Target, the bacterial cation tolerance protein CutA: MEDQAIVVLVTAPDMETGREIGRILVEKKLAACANVISPVNSLFTWEGKINDEQEVLLIIKSRLSIFQDRLLPAILELHPYQVPEVLALPVLVGNPAYLEWIAESTAGEL

Starting nanobody, numbered sequentially along the chain: QVQLQESGGGLVQAGGSLRLSCAVSGIDITDYLNYWYRQAPGKQRELVAIISRSGYTFYADSAKGRFTISRDNTKNTVYLQMDNLKPEDTAVYYCNARDSGEAYWGQGTQVTVSS

Structure prediction before any mutation:
């Protein structure tokens, strides 16, 4: 259970911010990989109005066992939003070699 | 009006040091992530360093061990101490502050490192 591979979804205001976050997470071995996808249109209600913001989406590959105490705090420190979107999803099944690579790439550094 | 004003650039010999300052008015720097970027002629702008709201610092590989980002909250100023400078550090250096709704840029300060 603690070594469960996860995909973490994070929105960021622009490509530069998204790439910076992704790079740092990979360098610190908090993520095996971070995809940065642009454009993303974020539609939401705020103060009674529909907002339509152009953002980017990070798809971060990591492990559940390091999410709460290491990965999430690092994302929060690096993210310009005070309450950023950070959602972890379990990987139900996957390519075994890729899943092993996620575990290896996020192991060892504390 | 929000203003970010860099200073401290100039010409320096390889191996030397410079301290860049980013004086900020119109916002409180502790509410923002603060960044230093640089851009050499003909190249894309690249990140140099970040200081988070809580004071944690992050560095690009090219800056690690030689550069130190810091801030003085009472002066509302962000610094970049640059030591052991190399010709490849020659660039215009920009400070930047970001939060959920705003990104503010300075005008840049030139750093030139001669061999």
């Amino acid at each position: 259970m603690e070594d469960q591979a996860i995909v973490v979804l994070v929105t960021a205001p622009d490509m530069e911010t998204g790439r910076e976050i992704g790079r740092i997470l990979v360098e610190k071995k908090l993520a095996a990989c971070a995809n940065v996808i642009s454009p993303v249109n974020s539609l939401f209600t705020w103060e009674g109005k529909i907002n339509d913001e152009q953002e980017v989406l990070l798809i971060i590959k990591s492990r559940l066992s390091i999410f709460q105490d290491r990965l999430l705090p690092a994302i929060l420190e690096l993210h310009p939003y005070q309450v950023p979107e950070v959602l972890a999803l379990p990987v139900l099944v996957g390519n075994p070699a890729y899943l092993e690579w996620i575990a290896e790439s996020t192991a060892g550094e504390l | 009006q929000v203003q970010l004003q860099e200073s401290g650039g100039g010409l320096v010999q390889a191996g030397g040091s410079l301290r860049l300052s980013c004086a900020v008015s119109g916002i409180d720097i502790t509410d923002y992530l603060n960044y230093w970027y640089r851009q050499a002629p003909g190249k894309q702008r690249e990140l140099v360093a970040i200081i988070s709201r809580s004071g944690y610092t992050f560095y690009a590989d090219s800056a690690k061990g030689r550069f130190t980002i810091s801030r003085d909250n009472t002066k509302n100023t962000v610094y970049l101490q640059m030591d052991n400078l190399k010709p490849e550090d020659t660039a215009v250096y920009y400070c930047n502050a970001r939060d959920s709704g705003e990104a503010y840029w300075g005008q840049g300060t030139q750093v030139t490192v001669s061999s």

All structures and outcomes below were computed and, though plausible, have not been checked by experiment.

## Variant 1: position 33

Leucine 33 in the binder's CDR1, which rested against target Leu78 and His79, was changed to isoleucine. Predicted binding was essentially unchanged, and the starting design remained the reference. Isoleucine kept both contacts and also reached target Pro80, suggesting that either branching pattern fits a hydrophobic side chain of this size.

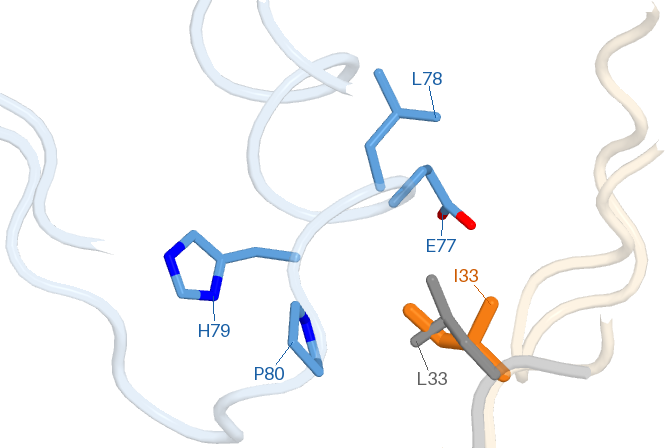
Leucine 33 to isoleucine beside target Glu77, Leu78, His79 and Pro80, with the old side chain gray, the new one orange and target residues blue. Throughout, dashed lines are the polar contacts of just the one model drawn; the description keeps to bonds found in a majority of the models.

## Variant 2: position 58

Phenylalanine 58 in CDR2, which lay against target Ile24, Lys28 and Leu78, was mutated to tyrosine. This was predicted to strengthen binding, and the variant became the reference. Tyr58 retained the Ile24 contact and formed a hydrogen bond with target Glu27, while binder Tyr56 gained one with Lys28. The added hydroxyl probably suited a site where a hydrophobic patch borders a carboxylate.

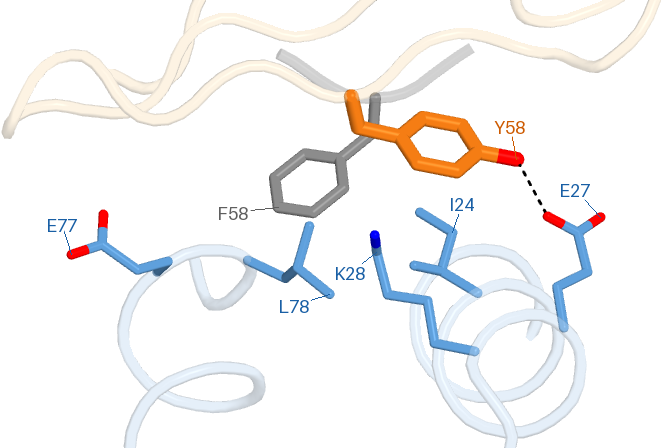
Phenylalanine 58 to tyrosine, with target Ile24, Glu27, Lys28 and Leu78.

## Variant 3: positions 31 and 50

Aspartate 31 to tyrosine in CDR1 was combined with isoleucine 50 to phenylalanine in CDR2. Asp31 had only grazed target Gln82, as Ile50 had Ile24 and Leu78. The pair was predicted to weaken binding greatly and was discarded. The binder could not be placed reliably, leaving its new contacts unknown. Either aromatic ring may have crowded the interface.

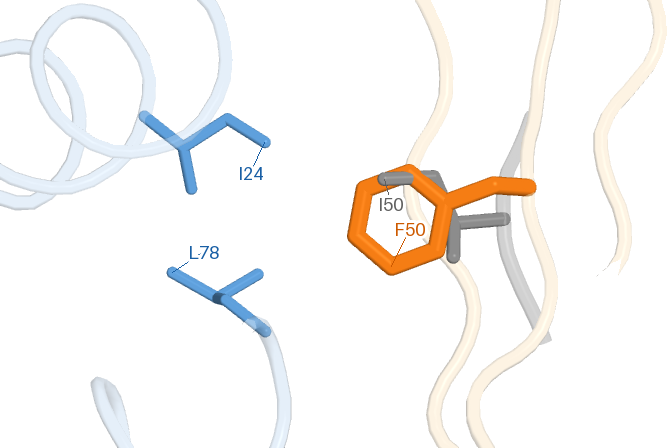
Isoleucine 50 to phenylalanine, near target Ile24 and Leu78.

## Variant 4: position 58

Tyrosine 58, which contacted target Ile24 and hydrogen-bonded to Glu27, was changed to asparagine. Predicted binding weakened sharply, with no dependable model of the complex, so Tyr58 stayed. Asparagine can form hydrogen bonds, but it was probably too short to reach Glu27 and lacked a ring to cover Ile24.

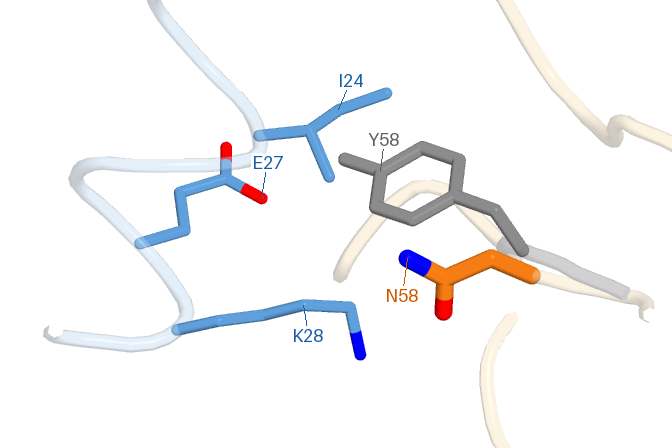
Tyrosine 58 to asparagine, overlaid on the reference pose with target Ile24, Glu27 and Lys28.

## Variant 5: positions 58 and 99

Tyrosine 58 to arginine was paired with aspartate 99 to glycine in CDR3. Tyr58 had engaged target Ile24 and Glu27, whereas Asp99 had only brushed Pro80. Much weaker binding was predicted, and neither mutation was kept. The binding geometry was uncertain. Arginine's charge may have been a poor substitute for the ring despite the nearby glutamate, or glycine may have made CDR3 too flexible.

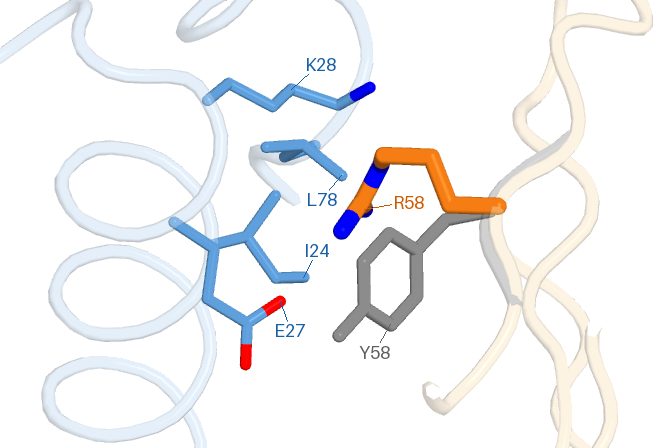
Tyrosine 58 to arginine, overlaid on the reference pose with target Ile24, Glu27, Lys28 and Leu78.

## Variant 6: positions 50 and 52

CDR2 received two mutations, isoleucine 50 to tryptophan and serine 52 to arginine. Ile50 had lightly touched target Ile24 and Leu78, and Ser52 had sat against Glu77 and hydrogen-bonded to it. Together they were predicted to weaken binding severely, and the reference stood. No trustworthy pose emerged. Both replacements were much larger than the originals, so either could have obstructed the loop's close approach to the target.

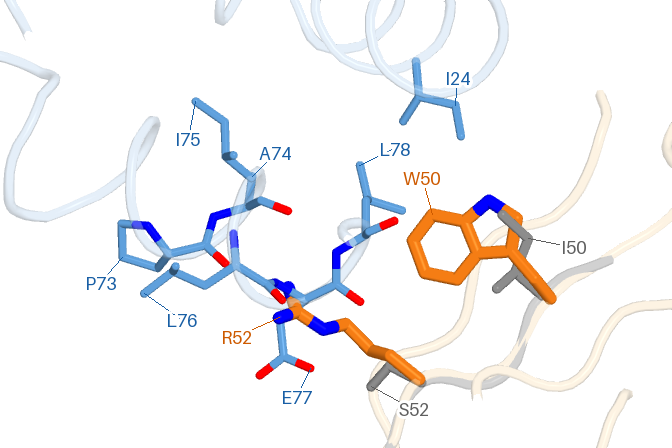
Isoleucine 50 to tryptophan and serine 52 to arginine, overlaid on the reference pose with target Ile24 and Pro73 through Leu78.

## Variant 7: position 50

Isoleucine 50, at the edge of contact with target Ile24 and Leu78, was mutated to glycine. This alone was predicted to weaken binding greatly and was not retained. The complex could no longer be modelled with confidence, so Ile50 mattered more than its sparse contacts implied. Its branched side chain may have braced the strand or supported neighbouring binder residues, roles that glycine fills poorly.

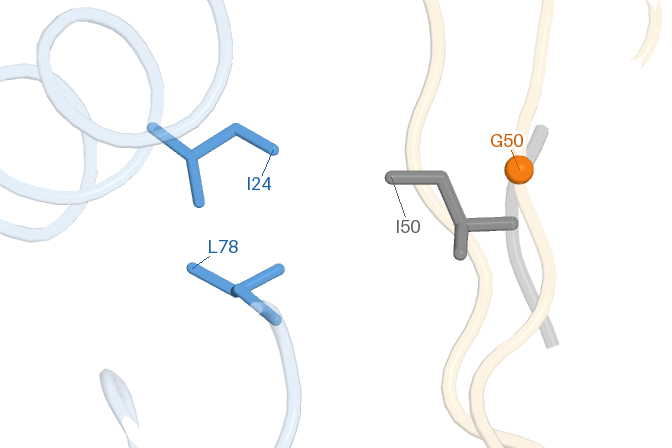
Isoleucine 50 to glycine, near target Ile24 and Leu78.

## Variant 8: positions 35 and 50

Tyrosine 35 to leucine in CDR1 accompanied isoleucine 50 to leucine. Both original residues had made marginal contacts, Tyr35 with target Glu20 and Ile50 with Ile24 and Leu78. Predicted binding was far weaker, and both mutations were dropped. With no reliable pose, contacts offered no explanation. The shape of one or both side chains may have helped organize the binding face.

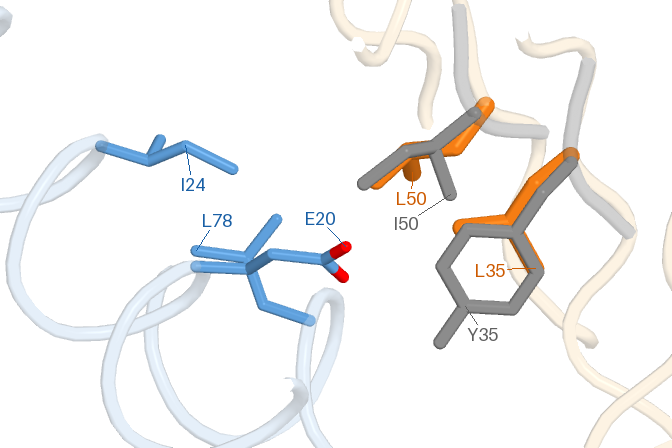
Tyrosine 35 to leucine and isoleucine 50 to leucine, with target Glu20, Ile24 and Leu78.

## Variant 9: positions 33 and 98

Leucine 33 to histidine was combined with arginine 98 to glutamine in CDR3. Leu33 had contacted target Leu78 and His79, while Arg98 had formed salt bridges with target Glu16 and Glu20 and a hydrogen bond with Thr17. The variant was predicted to weaken binding greatly and was set aside. Its pose was uncertain, but neutral glutamine could not have preserved the salt bridges, and histidine brought polarity to a largely hydrophobic contact. Either might explain the loss.

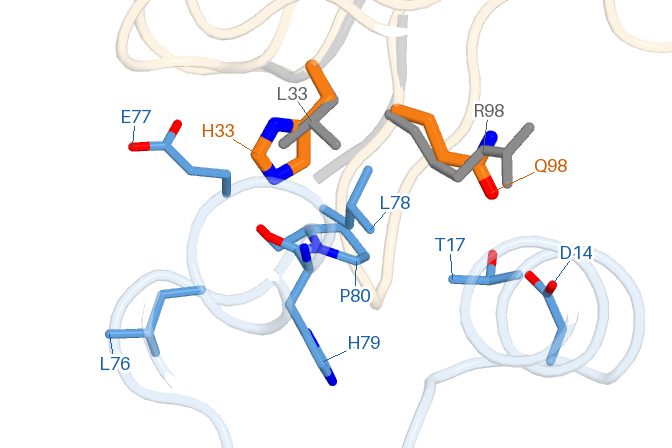
Leucine 33 to histidine and arginine 98 to glutamine, overlaid on the reference pose with target residues including Thr17, Leu78 and His79.

## Variant 10: positions 54 and 99

Serine 54 in CDR2 was changed to asparagine, and aspartate 99 to valine. Ser54 had hydrogen-bonded to target Glu77, and Asp99 had skimmed Pro80. A large weakening of binding was predicted, leaving the reference in place. The binder had no well-defined placement. The longer asparagine may have disrupted the bond to Glu77, or valine may have altered the shape of CDR3.

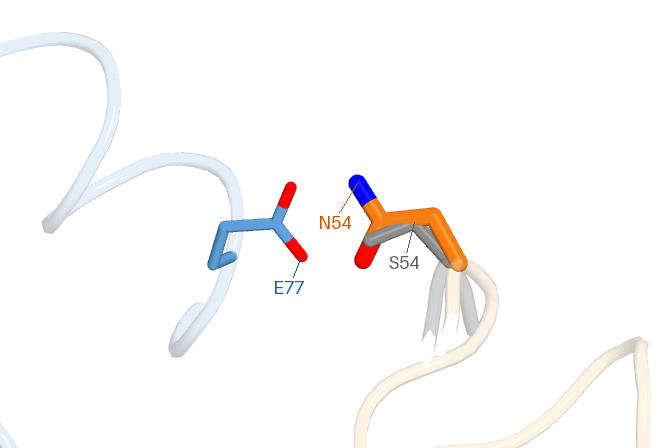
Serine 54 to asparagine, overlaid on the reference pose with target Glu77.

## Variant 11: positions 56 and 100

Tyrosine 56 to tryptophan in CDR2 was paired with serine 100 to glutamate in CDR3. Tyr56 had hydrogen-bonded to target Lys28 and leaned on Glu77, while Ser100 had contacted target Tyr81. The pair was predicted to strengthen binding, and both mutations entered the reference.

Trp56 gave up the hydrogen bond but spread across Lys28, Glu77 and Leu78. Glu100 stayed against Tyr81, reached target Gln82 and hydrogen-bonded to its backbone. Binder Leu33 also gained contact with target Pro80. The broader ring and the new backbone bond were both plausible contributors, but their effects were not separated.

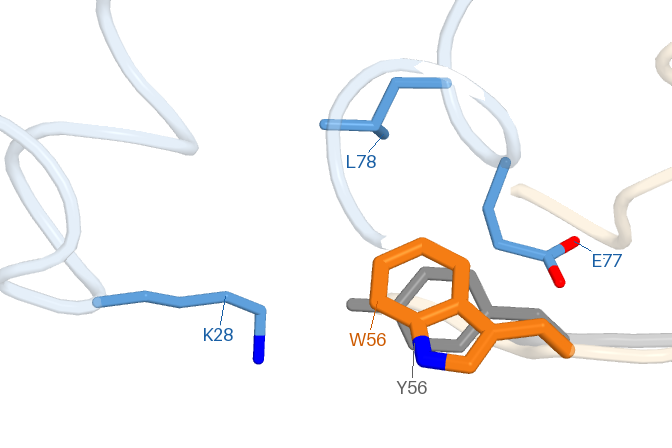
Tyrosine 56 to tryptophan, with target Lys28, Glu77 and Leu78.

## Variant 12: positions 99 and 101

In CDR3, aspartate 99 was mutated to glutamine and glycine 101 to lysine. Asp99 had scarcely reached target Pro80, and Gly101 had no consistent partner. Stronger binding was predicted, making this variant the reference.

Gln99 remained peripheral, brushing target Pro80 and Gln82. Lys101 formed a salt bridge with target Glu53, hydrogen-bonded to the backbone of Gln54 and lay along Tyr81. Its long, positively charged side chain thus extended the interface to a target strand. That may explain the gain, although removing the charge of Asp99 near an acidic surface could also have helped.

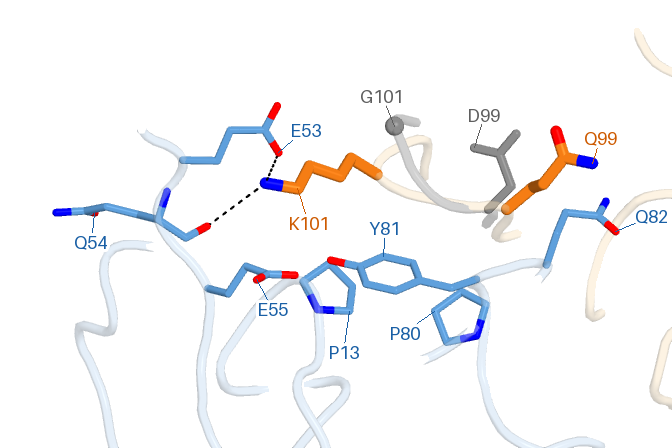
Aspartate 99 to glutamine and glycine 101 to lysine, with target residues including Glu53, Gln54, Pro80, Tyr81 and Gln82.

## Variant 13: position 52

Serine 52, which sat against target Glu77 and hydrogen-bonded to it, was changed to asparagine. The mutation was predicted to weaken binding and was not carried forward. Asn52 bonded to both the side chain and backbone of Glu77, but binder Ser54 lost its own bond to that residue, and Trp56 lost contact with target Lys28. Fitting the larger side chain apparently cost its neighbours more than it added.

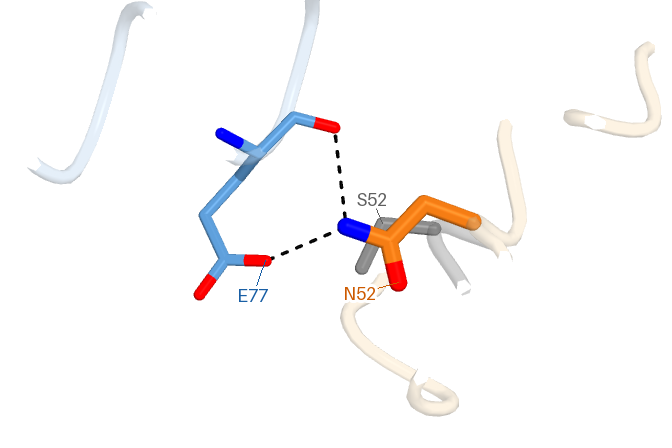
Serine 52 to asparagine, beside target Glu77.

## Variant 14: positions 55 and 102

Glycine 55 to aspartate in CDR2 was combined with glutamate 102 to aspartate in CDR3. Neither original residue had a persistent target contact. Predicted binding stayed about level, and the reference was retained. Neither aspartate engaged the target, which probably explains the tolerance, although binder Leu33 exchanged its contact with target Leu78 for one with His79.

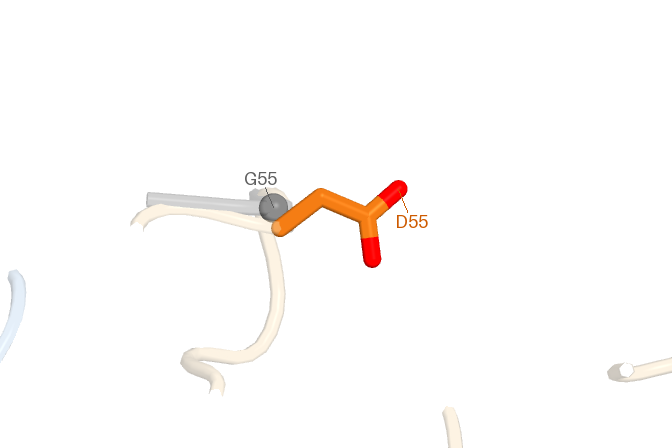
Glycine 55 to aspartate, with no target residue close enough to show.

## Variant 15: positions 33 and 56

Leucine 33 was changed to phenylalanine, and tryptophan 56 back to tyrosine. Leu33 had rested on target Leu78 and Pro80, and Trp56 on Lys28, Glu77 and Leu78. The combination was predicted to weaken binding sharply and was rejected. No reliable complex was obtained. Because earlier references had accommodated Tyr56, crowding by Phe33 seemed the likelier cause, though that mutation was not tested alone.

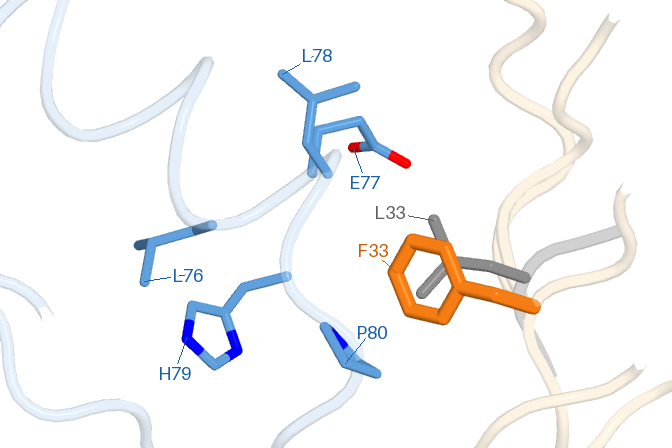
Leucine 33 to phenylalanine, beside target Leu76 through Pro80.

## Variant 16: positions 34 and 57

Asparagine 34 to methionine in CDR1 accompanied threonine 57 to leucine in CDR2. Neither position had consistently touched the target. No appreciable change in binding was predicted, and the mutations were not adopted. Binder Leu33 picked up a contact with target His79, but the new side chains found no partners, probably because they faced away from the interface.

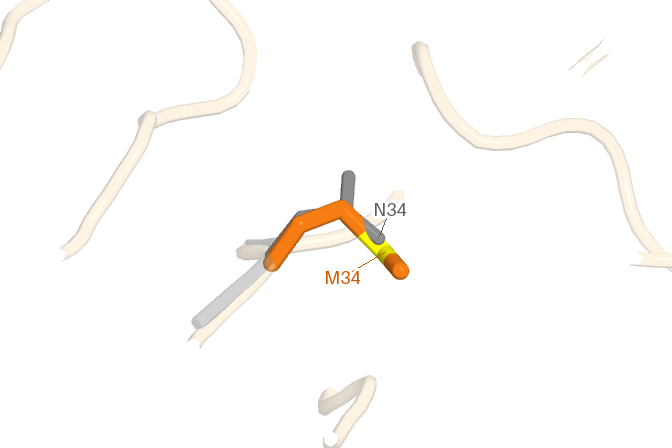
Asparagine 34 to methionine, with no target residue near enough to draw.

## Variant 17: positions 56 and 102

Tryptophan 56 to phenylalanine was paired with glutamate 102 to aspartate. Trp56 had covered target Lys28, Glu77 and Leu78, while Glu102 had no regular contact. Binding was predicted to remain about the same, so the reference held. Phe56 touched only Glu77, and Asp102 stayed unengaged. The contacts did not explain why the reduced coverage cost so little, but tryptophan appeared not to be essential.

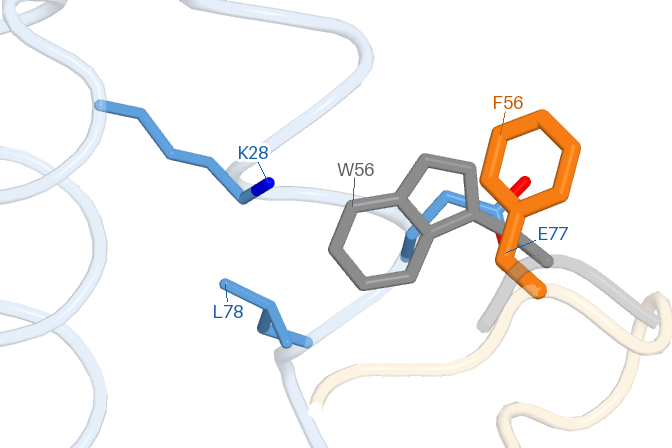
Tryptophan 56 to phenylalanine, with target Lys28, Glu77 and Leu78.

## Final design and target preferences

Variant 12 was the best design overall and was predicted to bind far more strongly than the starting nanobody. It carried tyrosine 56 to tryptophan, phenylalanine 58 to tyrosine, aspartate 99 to glutamine, serine 100 to glutamate and glycine 101 to lysine.

Final sequence: QVQLQESGGGLVQAGGSLRLSCAVSGIDITDYLNYWYRQAPGKQRELVAIISRSGWTYYADSAKGRFTISRDNTKNTVYLQMDNLKPEDTAVYYCNARQEKEAYWGQGTQVTVSS

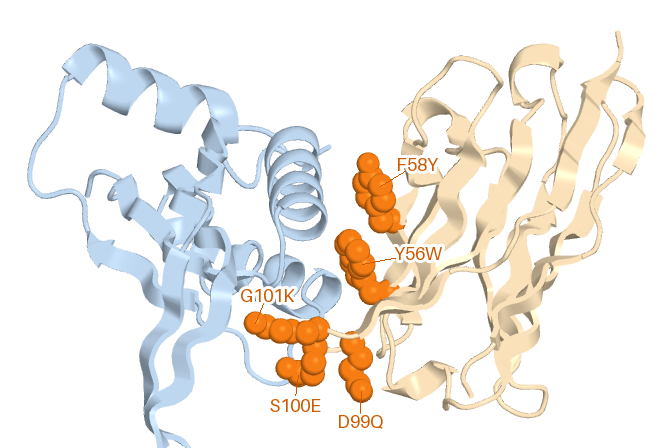
The final complex, with the target pale blue, the binder pale orange and side chains that differ from the start as orange spheres.

The predictions favored a binder that met the target's glutamates with positive charges and hydrogen-bond donors. Binder Arg98 paired with target Glu16 and Glu20, and Lys101 with Glu53. Binder hydroxyls supplied further bonds: Tyr37 to Glu20, Tyr58 to Glu27, and the small Ser52 and Ser54 to Glu77. Binder Arg53 and Glu100 hydrogen-bonded to the backbone of the target loop from His79 to Gln82, so an acidic side chain was acceptable where it had a partner.

For the nonpolar contacts, the predictions favored leucine or isoleucine at binder position 33, an aromatic ring at 56, where tryptophan and phenylalanine were comparable, and tyrosine at 58. They also favored keeping Ile50, since every variant that replaced it fared far worse.

The clearest changes to avoid were glycine at 50 and asparagine at 52 or 58. Aromatic residues at 33, bulky ones at 50 or 52, and replacement of Tyr35, Ser54 or Arg98 were disfavored only as parts of pairs, so those warnings are less certain. The substitutions tried at 34, 55, 57 and 102 made little predicted difference.